The target was a bacterial anti-sigma factor antagonist: MAELNIKERQAGDVVILDMGGRITIGEGSVTLRTAIRRLLEEGKKRILLNLAGVGYIDSSGIGELVSSYTAIGKEGGQLKLLNLTQKLQDLLAITKLLTVFDVYESETEALNSYK

The starting binder was a nanobody (VHH): EVQLVESGGGLVQPGGSLTLSCAASGFSIIGFIPAWYRQAPGKKRELVAGIVNERFSYYMDSVKGRFTISRDNAKNSVYLQMNSLRAEDTAVYYCAAIGFDDDKPVAYWGQGTLVTVSS

The site was a largely helical patch where the target's hydrophobic Ile62, Val66, Leu91, Ile94 and Leu97 lay alongside polar Ser59 and Thr95, bordered by loop residues Tyr56, Ile57 and Lys96. The nanobody met it with all three complementarity-determining regions (CDRs) and with framework residues Tyr37 and Leu47. Numbering is sequential along each chain and follows no antibody scheme.

All structures and effects came from computed models of the interface, and none was measured. Each candidate was compared with the reference, the best design up to that point.

## Candidate 1: Phe56Val

Phe56Val, in CDR2, ranked worse than the starting design. Phenylalanine had rested against target Val66, whereas the valine variant could not be placed reliably on the target. Shortening the side chain may have removed hydrophobic contact that the starting interface depended on.

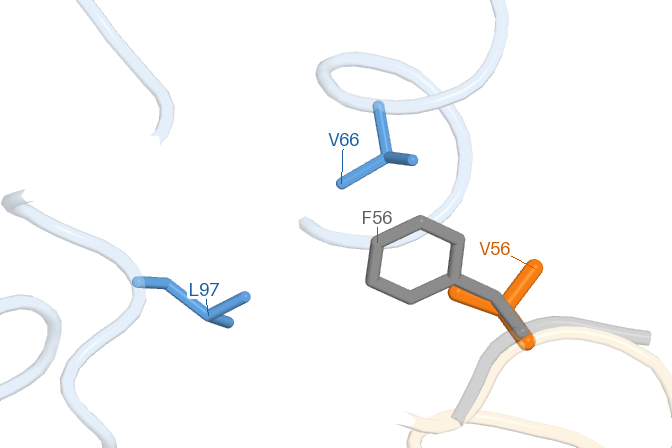
Phe56Val laid onto the earlier pose, with the old side chain in gray, the new one in orange and target Val66 and Leu97 in blue. Throughout, dashed lines are the polar contacts of just the one model drawn; the text follows the consensus of the predictions, so the two can differ.

## Candidate 2: Gly31Asp

The CDR1 substitution Gly31Asp left the ranking about the same and was not kept. Glycine had only grazed target Ser59, while aspartate hydrogen-bonded to it through the binder's backbone. That bond did not involve the added carboxylate, which brought no evident benefit.

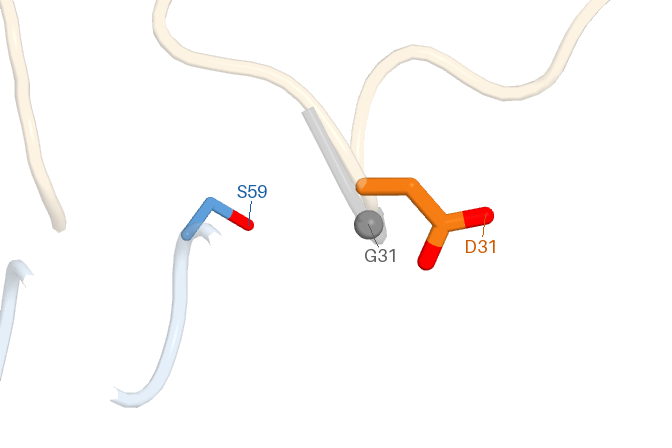
Gly31Asp beside target Ser59.

## Candidate 3: Tyr58Asn

With Tyr58Asn in CDR2, the design ranked worse. Tyrosine had hydrogen-bonded to the backbone of target Thr95 while packing against Thr95 and Leu97, and the variant had no dependable binding pose. Asparagine can also form hydrogen bonds, but it probably lacked the reach and nonpolar surface to do both jobs.

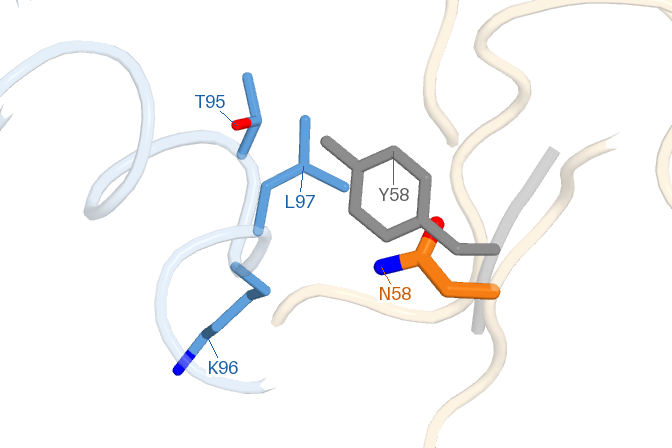
Tyr58Asn with target Thr95, Lys96 and Leu97.

## Candidate 4: Phe100Tyr

Phe100Tyr, in CDR3, ranked level with the reference and was set aside. Tyrosine preserved the ring's contacts with target Tyr56 and Ile57, added packing against Lys87 and Leu91, and hydrogen-bonded to the backbone of Lys87 and Leu88. The backbone of binder Phe32 also gained a bond to target Ser59. Extra contacts were therefore no guarantee of a better rank.

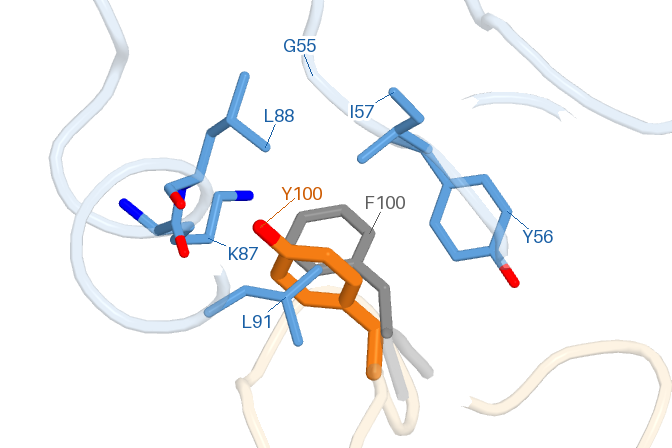
Phe100Tyr among target Tyr56, Ile57, Lys87, Leu88 and Leu91.

## Candidate 5: Pro105Gln

The candidate carrying Pro105Gln in CDR3 ranked far worse. Proline had made only glancing contact with target Asp90, yet with glutamine the placement of the nanobody became uncertain. So faint a contact does not explain the loss, though a polar amide may have been poorly suited to the nearby target Leu91 and Ile94.

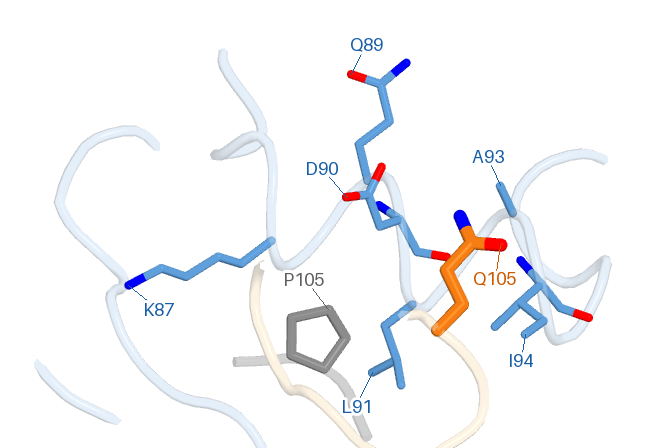
Pro105Gln laid onto the earlier pose, near target Lys87, Asp90, Leu91 and Ile94.

## Candidate 6: Asp103Gln

Asp103Gln, also in CDR3, made no appreciable difference to the ranking and was dropped. Aspartate had brushed target Lys87, whereas glutamine lay against target Tyr56. Giving up the negative charge for a neutral contact appeared to be an even trade.

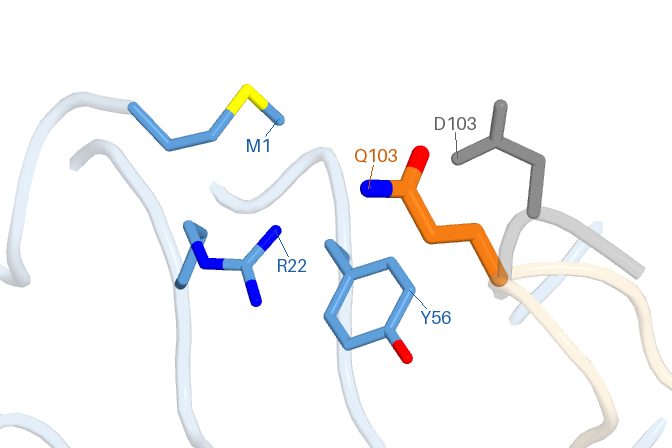
Asp103Gln with the old binder laid onto the new pose, near target Met1, Arg22 and Tyr56.

## Candidate 7: Asp102Val

The neighboring substitution Asp102Val ranked about the same, so the starting design remained the reference. Both side chains merely skimmed target Tyr56. A hydrophobic group generally helps when it becomes buried, and this position seemed to offer little burial.

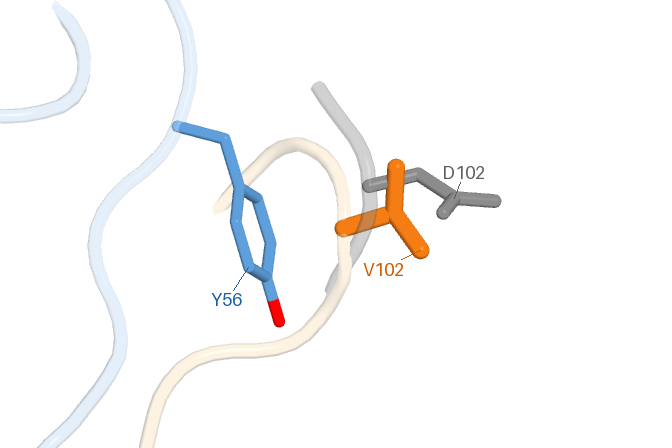
Asp102Val beside target Tyr56.

## Candidate 8: Tyr58Val

A far worse ranking followed Tyr58Val in CDR2. No trustworthy pose emerged to replace the one in which tyrosine had covered target Thr95 and Leu97. Valine is nonpolar but short, and its side chain cannot hydrogen-bond to the Thr95 backbone. Together with the asparagine result, this suggested that neither polarity nor hydrophobicity in a small residue could replace tyrosine.

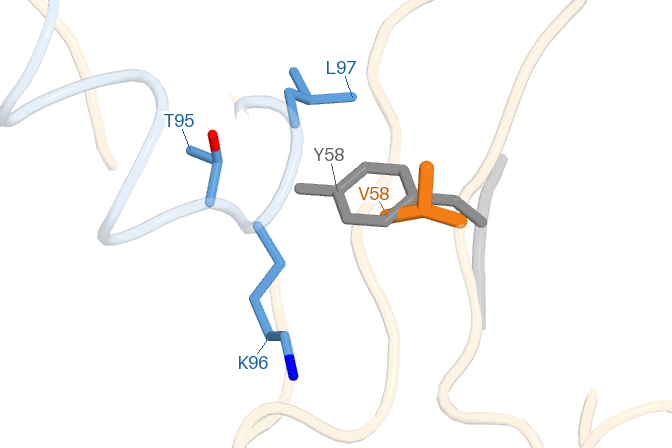
Tyr58Val laid onto the earlier pose, with target Thr95, Lys96 and Leu97.

## Candidate 9: Asn53Asp

Asn53Asp, in CDR2, ranked better and became the reference. Asparagine had lightly touched target Gly63, and aspartate extended that faint contact to Ser59 and Ser60. The clearer change lay nearby, where the backbones of binder Gly31, Phe32 and Val52 gained hydrogen bonds to target Ser59. Aspartate is almost the same size as asparagine, so its charge may have helped seat CDR1 and CDR2 against the start of this target helix.

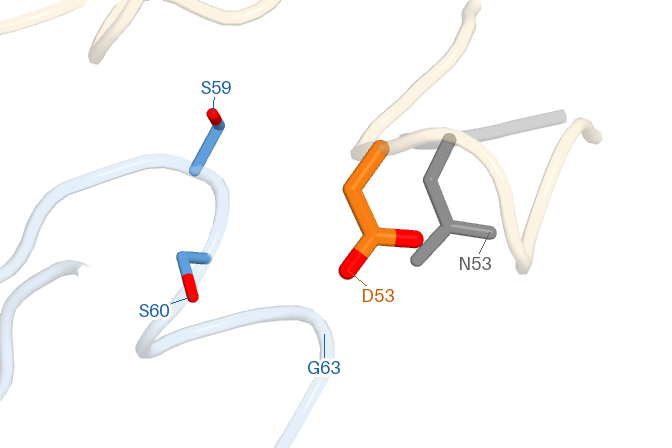
Asn53Asp with target Ser59, Ser60 and Gly63.

## Candidate 10: Pro105Leu

Added to the Asp53 design, Pro105Leu ranked better and was carried forward. In that reference, proline had leaned on target Lys87. Leucine instead packed against target Asp90, Leu91 and Ile94, and binder Phe56 gained contact with target Ser67. Glutamine is similar in size and had fared badly on the earlier background, so the benefit probably came from hydrophobic packing more than from removing proline.

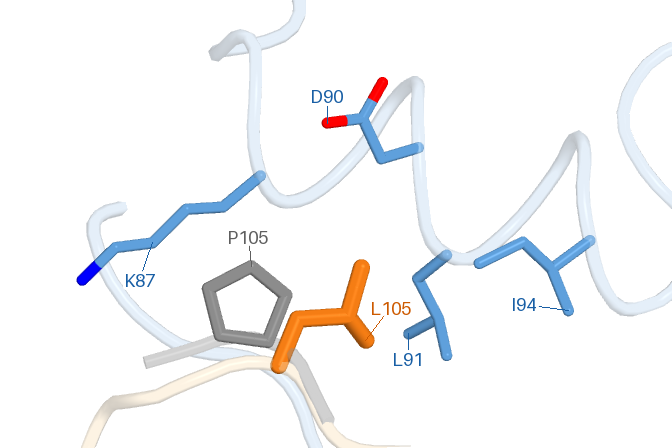
Pro105Leu with target Lys87, Asp90, Leu91 and Ile94.

## Candidate 11: Leu105Ile

Leu105Ile ranked worse, and leucine stayed. Isoleucine maintained contact with target Asp90 and Leu91 but lost Ile94. The two residues are isomers, with isoleucine branching closer to the backbone, which suggested that shape mattered here as well as hydrophobicity.

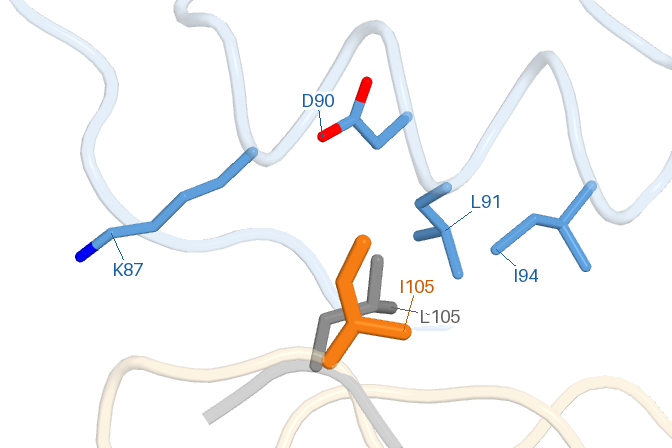
Leu105Ile with target Lys87, Asp90, Leu91 and Ile94.

## Candidate 12: Pro34Leu

Pro34Leu, in CDR1, earned a better rank and joined Asp53 and Leu105 in the reference. Neither residue touched the target consistently, so direct contacts did not explain the gain. Leucine restores a backbone amide hydrogen and may have improved the nanobody's own structure beside Ile33, which did meet the target.

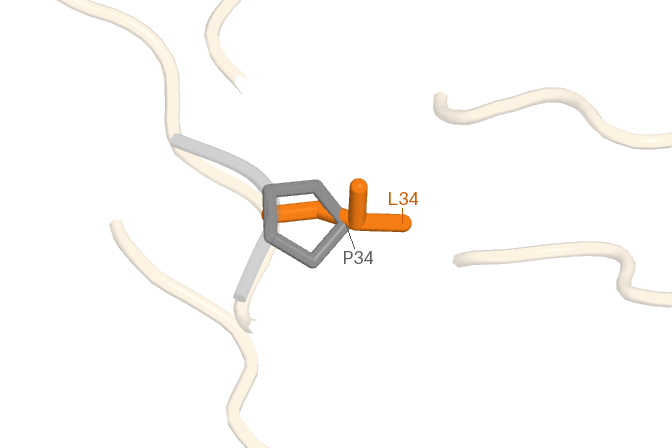
Pro34Leu, with no target residue close enough to be drawn.

## Candidate 13: Phe56Val

On the updated reference, Phe56Val ranked about the same and was not adopted. Valine sat against target Val66, as phenylalanine had. The same substitution had ranked worse in the starting design, so an interface better supported elsewhere may have relied less on the large ring.

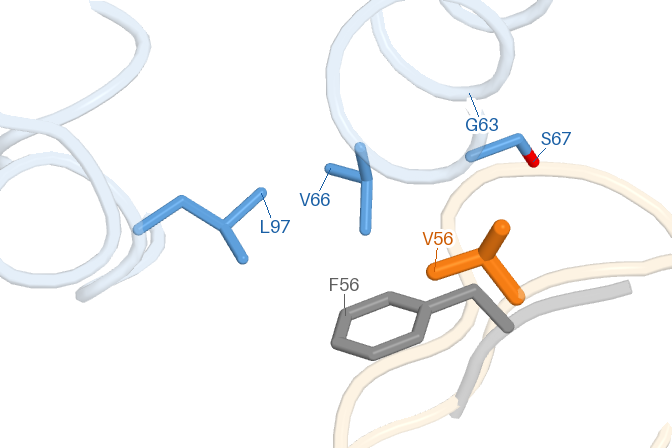
Phe56Val with target Gly63, Val66, Ser67 and Leu97.

## Candidate 14: Tyr58Asn

Tyr58Asn ranked worse on this background too. Asparagine made only marginal contact with target Thr95 and Lys96, losing tyrosine's hydrogen bond to the Thr95 backbone and its packing against Thr95 and Leu97. This supported the inference that the position needed a long aromatic side chain with a polar tip, although no variant separated the ring's contribution from the hydroxyl's.

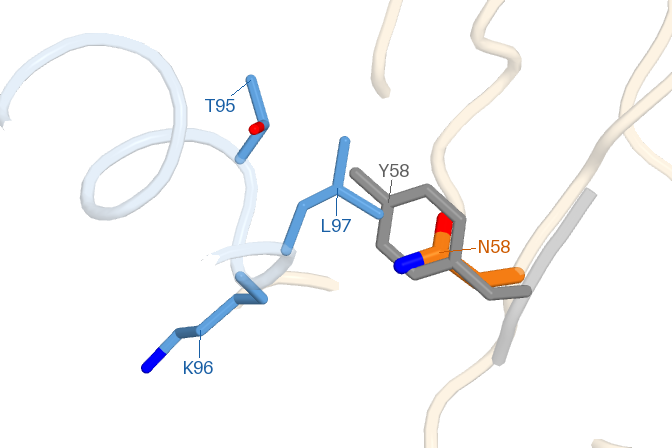
Tyr58Asn beside target Thr95, Lys96 and Leu97.

## Candidate 15: Ile30Phe

The ranking hardly moved with Ile30Phe in CDR1, and isoleucine was retained. It had made no consistent contact with the target, whereas phenylalanine reached target Ile25. That residue lay outside the main site, where added packing apparently counted for little.

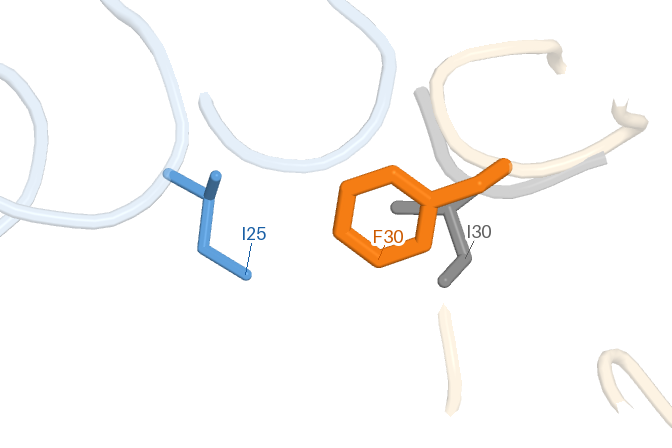
Ile30Phe beside target Ile25.

## Candidate 16: Ile33Val

Ile33Val, in CDR1, ranked on a par with the reference and did not replace it. Valine, one carbon smaller, kept isoleucine's contacts with target Ser59 and Thr95 but no longer reached Ile62. That part of the packing seemed dispensable.

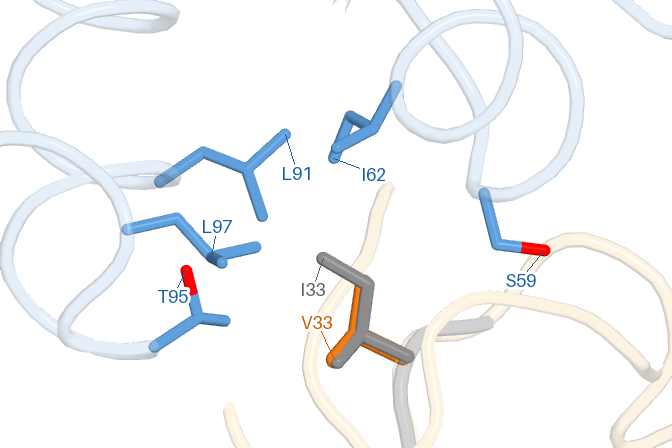
Ile33Val among target Ser59, Ile62, Leu91, Thr95 and Leu97.

## The resulting design

The best design carried Pro34Leu/Asn53Asp/Pro105Leu: EVQLVESGGGLVQPGGSLTLSCAASGFSIIGFILAWYRQAPGKKRELVAGIVDERFSYYMDSVKGRFTISRDNAKNSVYLQMNSLRAEDTAVYYCAAIGFDDDKLVAYWGQGTLVTVSS

It ranked far better than the start, and its interface was predicted with moderate confidence.

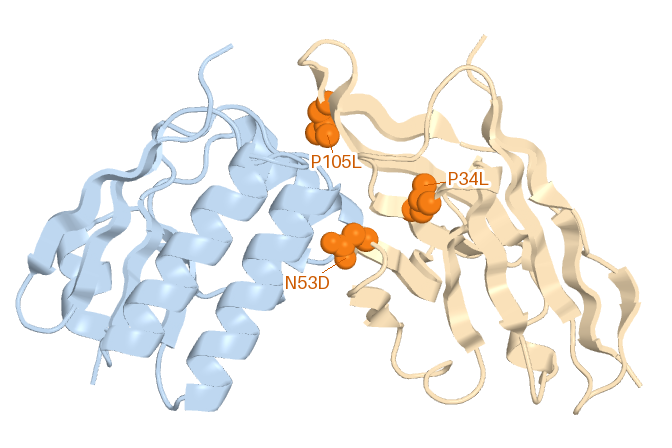
The whole final complex, with the target in pale blue, the binder in pale orange and the Pro34Leu/Asn53Asp/Pro105Leu side chains as orange spheres.

## What the predictions favored

The predictions favored a binder that covered the target's hydrophobic stretch from Leu91 to Leu97 and hydrogen-bonded to its backbone. Binder Tyr58 was the clearest requirement, doing both at target Thr95. Leucine was preferred at binder position 105, against target Asp90 and Leu91, although its contact with Ile94 did not persist in the final model. Binder Tyr37, Leu47 and Ile98 also engaged this stretch but were never varied.

Around target Ser59, the favored arrangement used backbone hydrogen bonds from binder Gly31, Phe32 and Val52, which appeared together with aspartate at position 53. Away from direct contact, leucine was preferred to proline at binder position 34. The final model also held salt bridges from binder Arg55 to target Glu64 and from binder Asp103 to target Arg22, though glutamine at 103 had been tolerated in the starting design.

Elsewhere on the binder, position 100 accepted phenylalanine or tyrosine against target Tyr56 and Ile57, and position 33 accepted isoleucine or valine. Phenylalanine was the safer choice at binder position 56, since valine matched it only in the improved design. Added hydrophobic surface at 30 or 102 brought no predicted gain. The changes to avoid were short side chains at 58, and polar glutamine or beta-branched isoleucine at 105.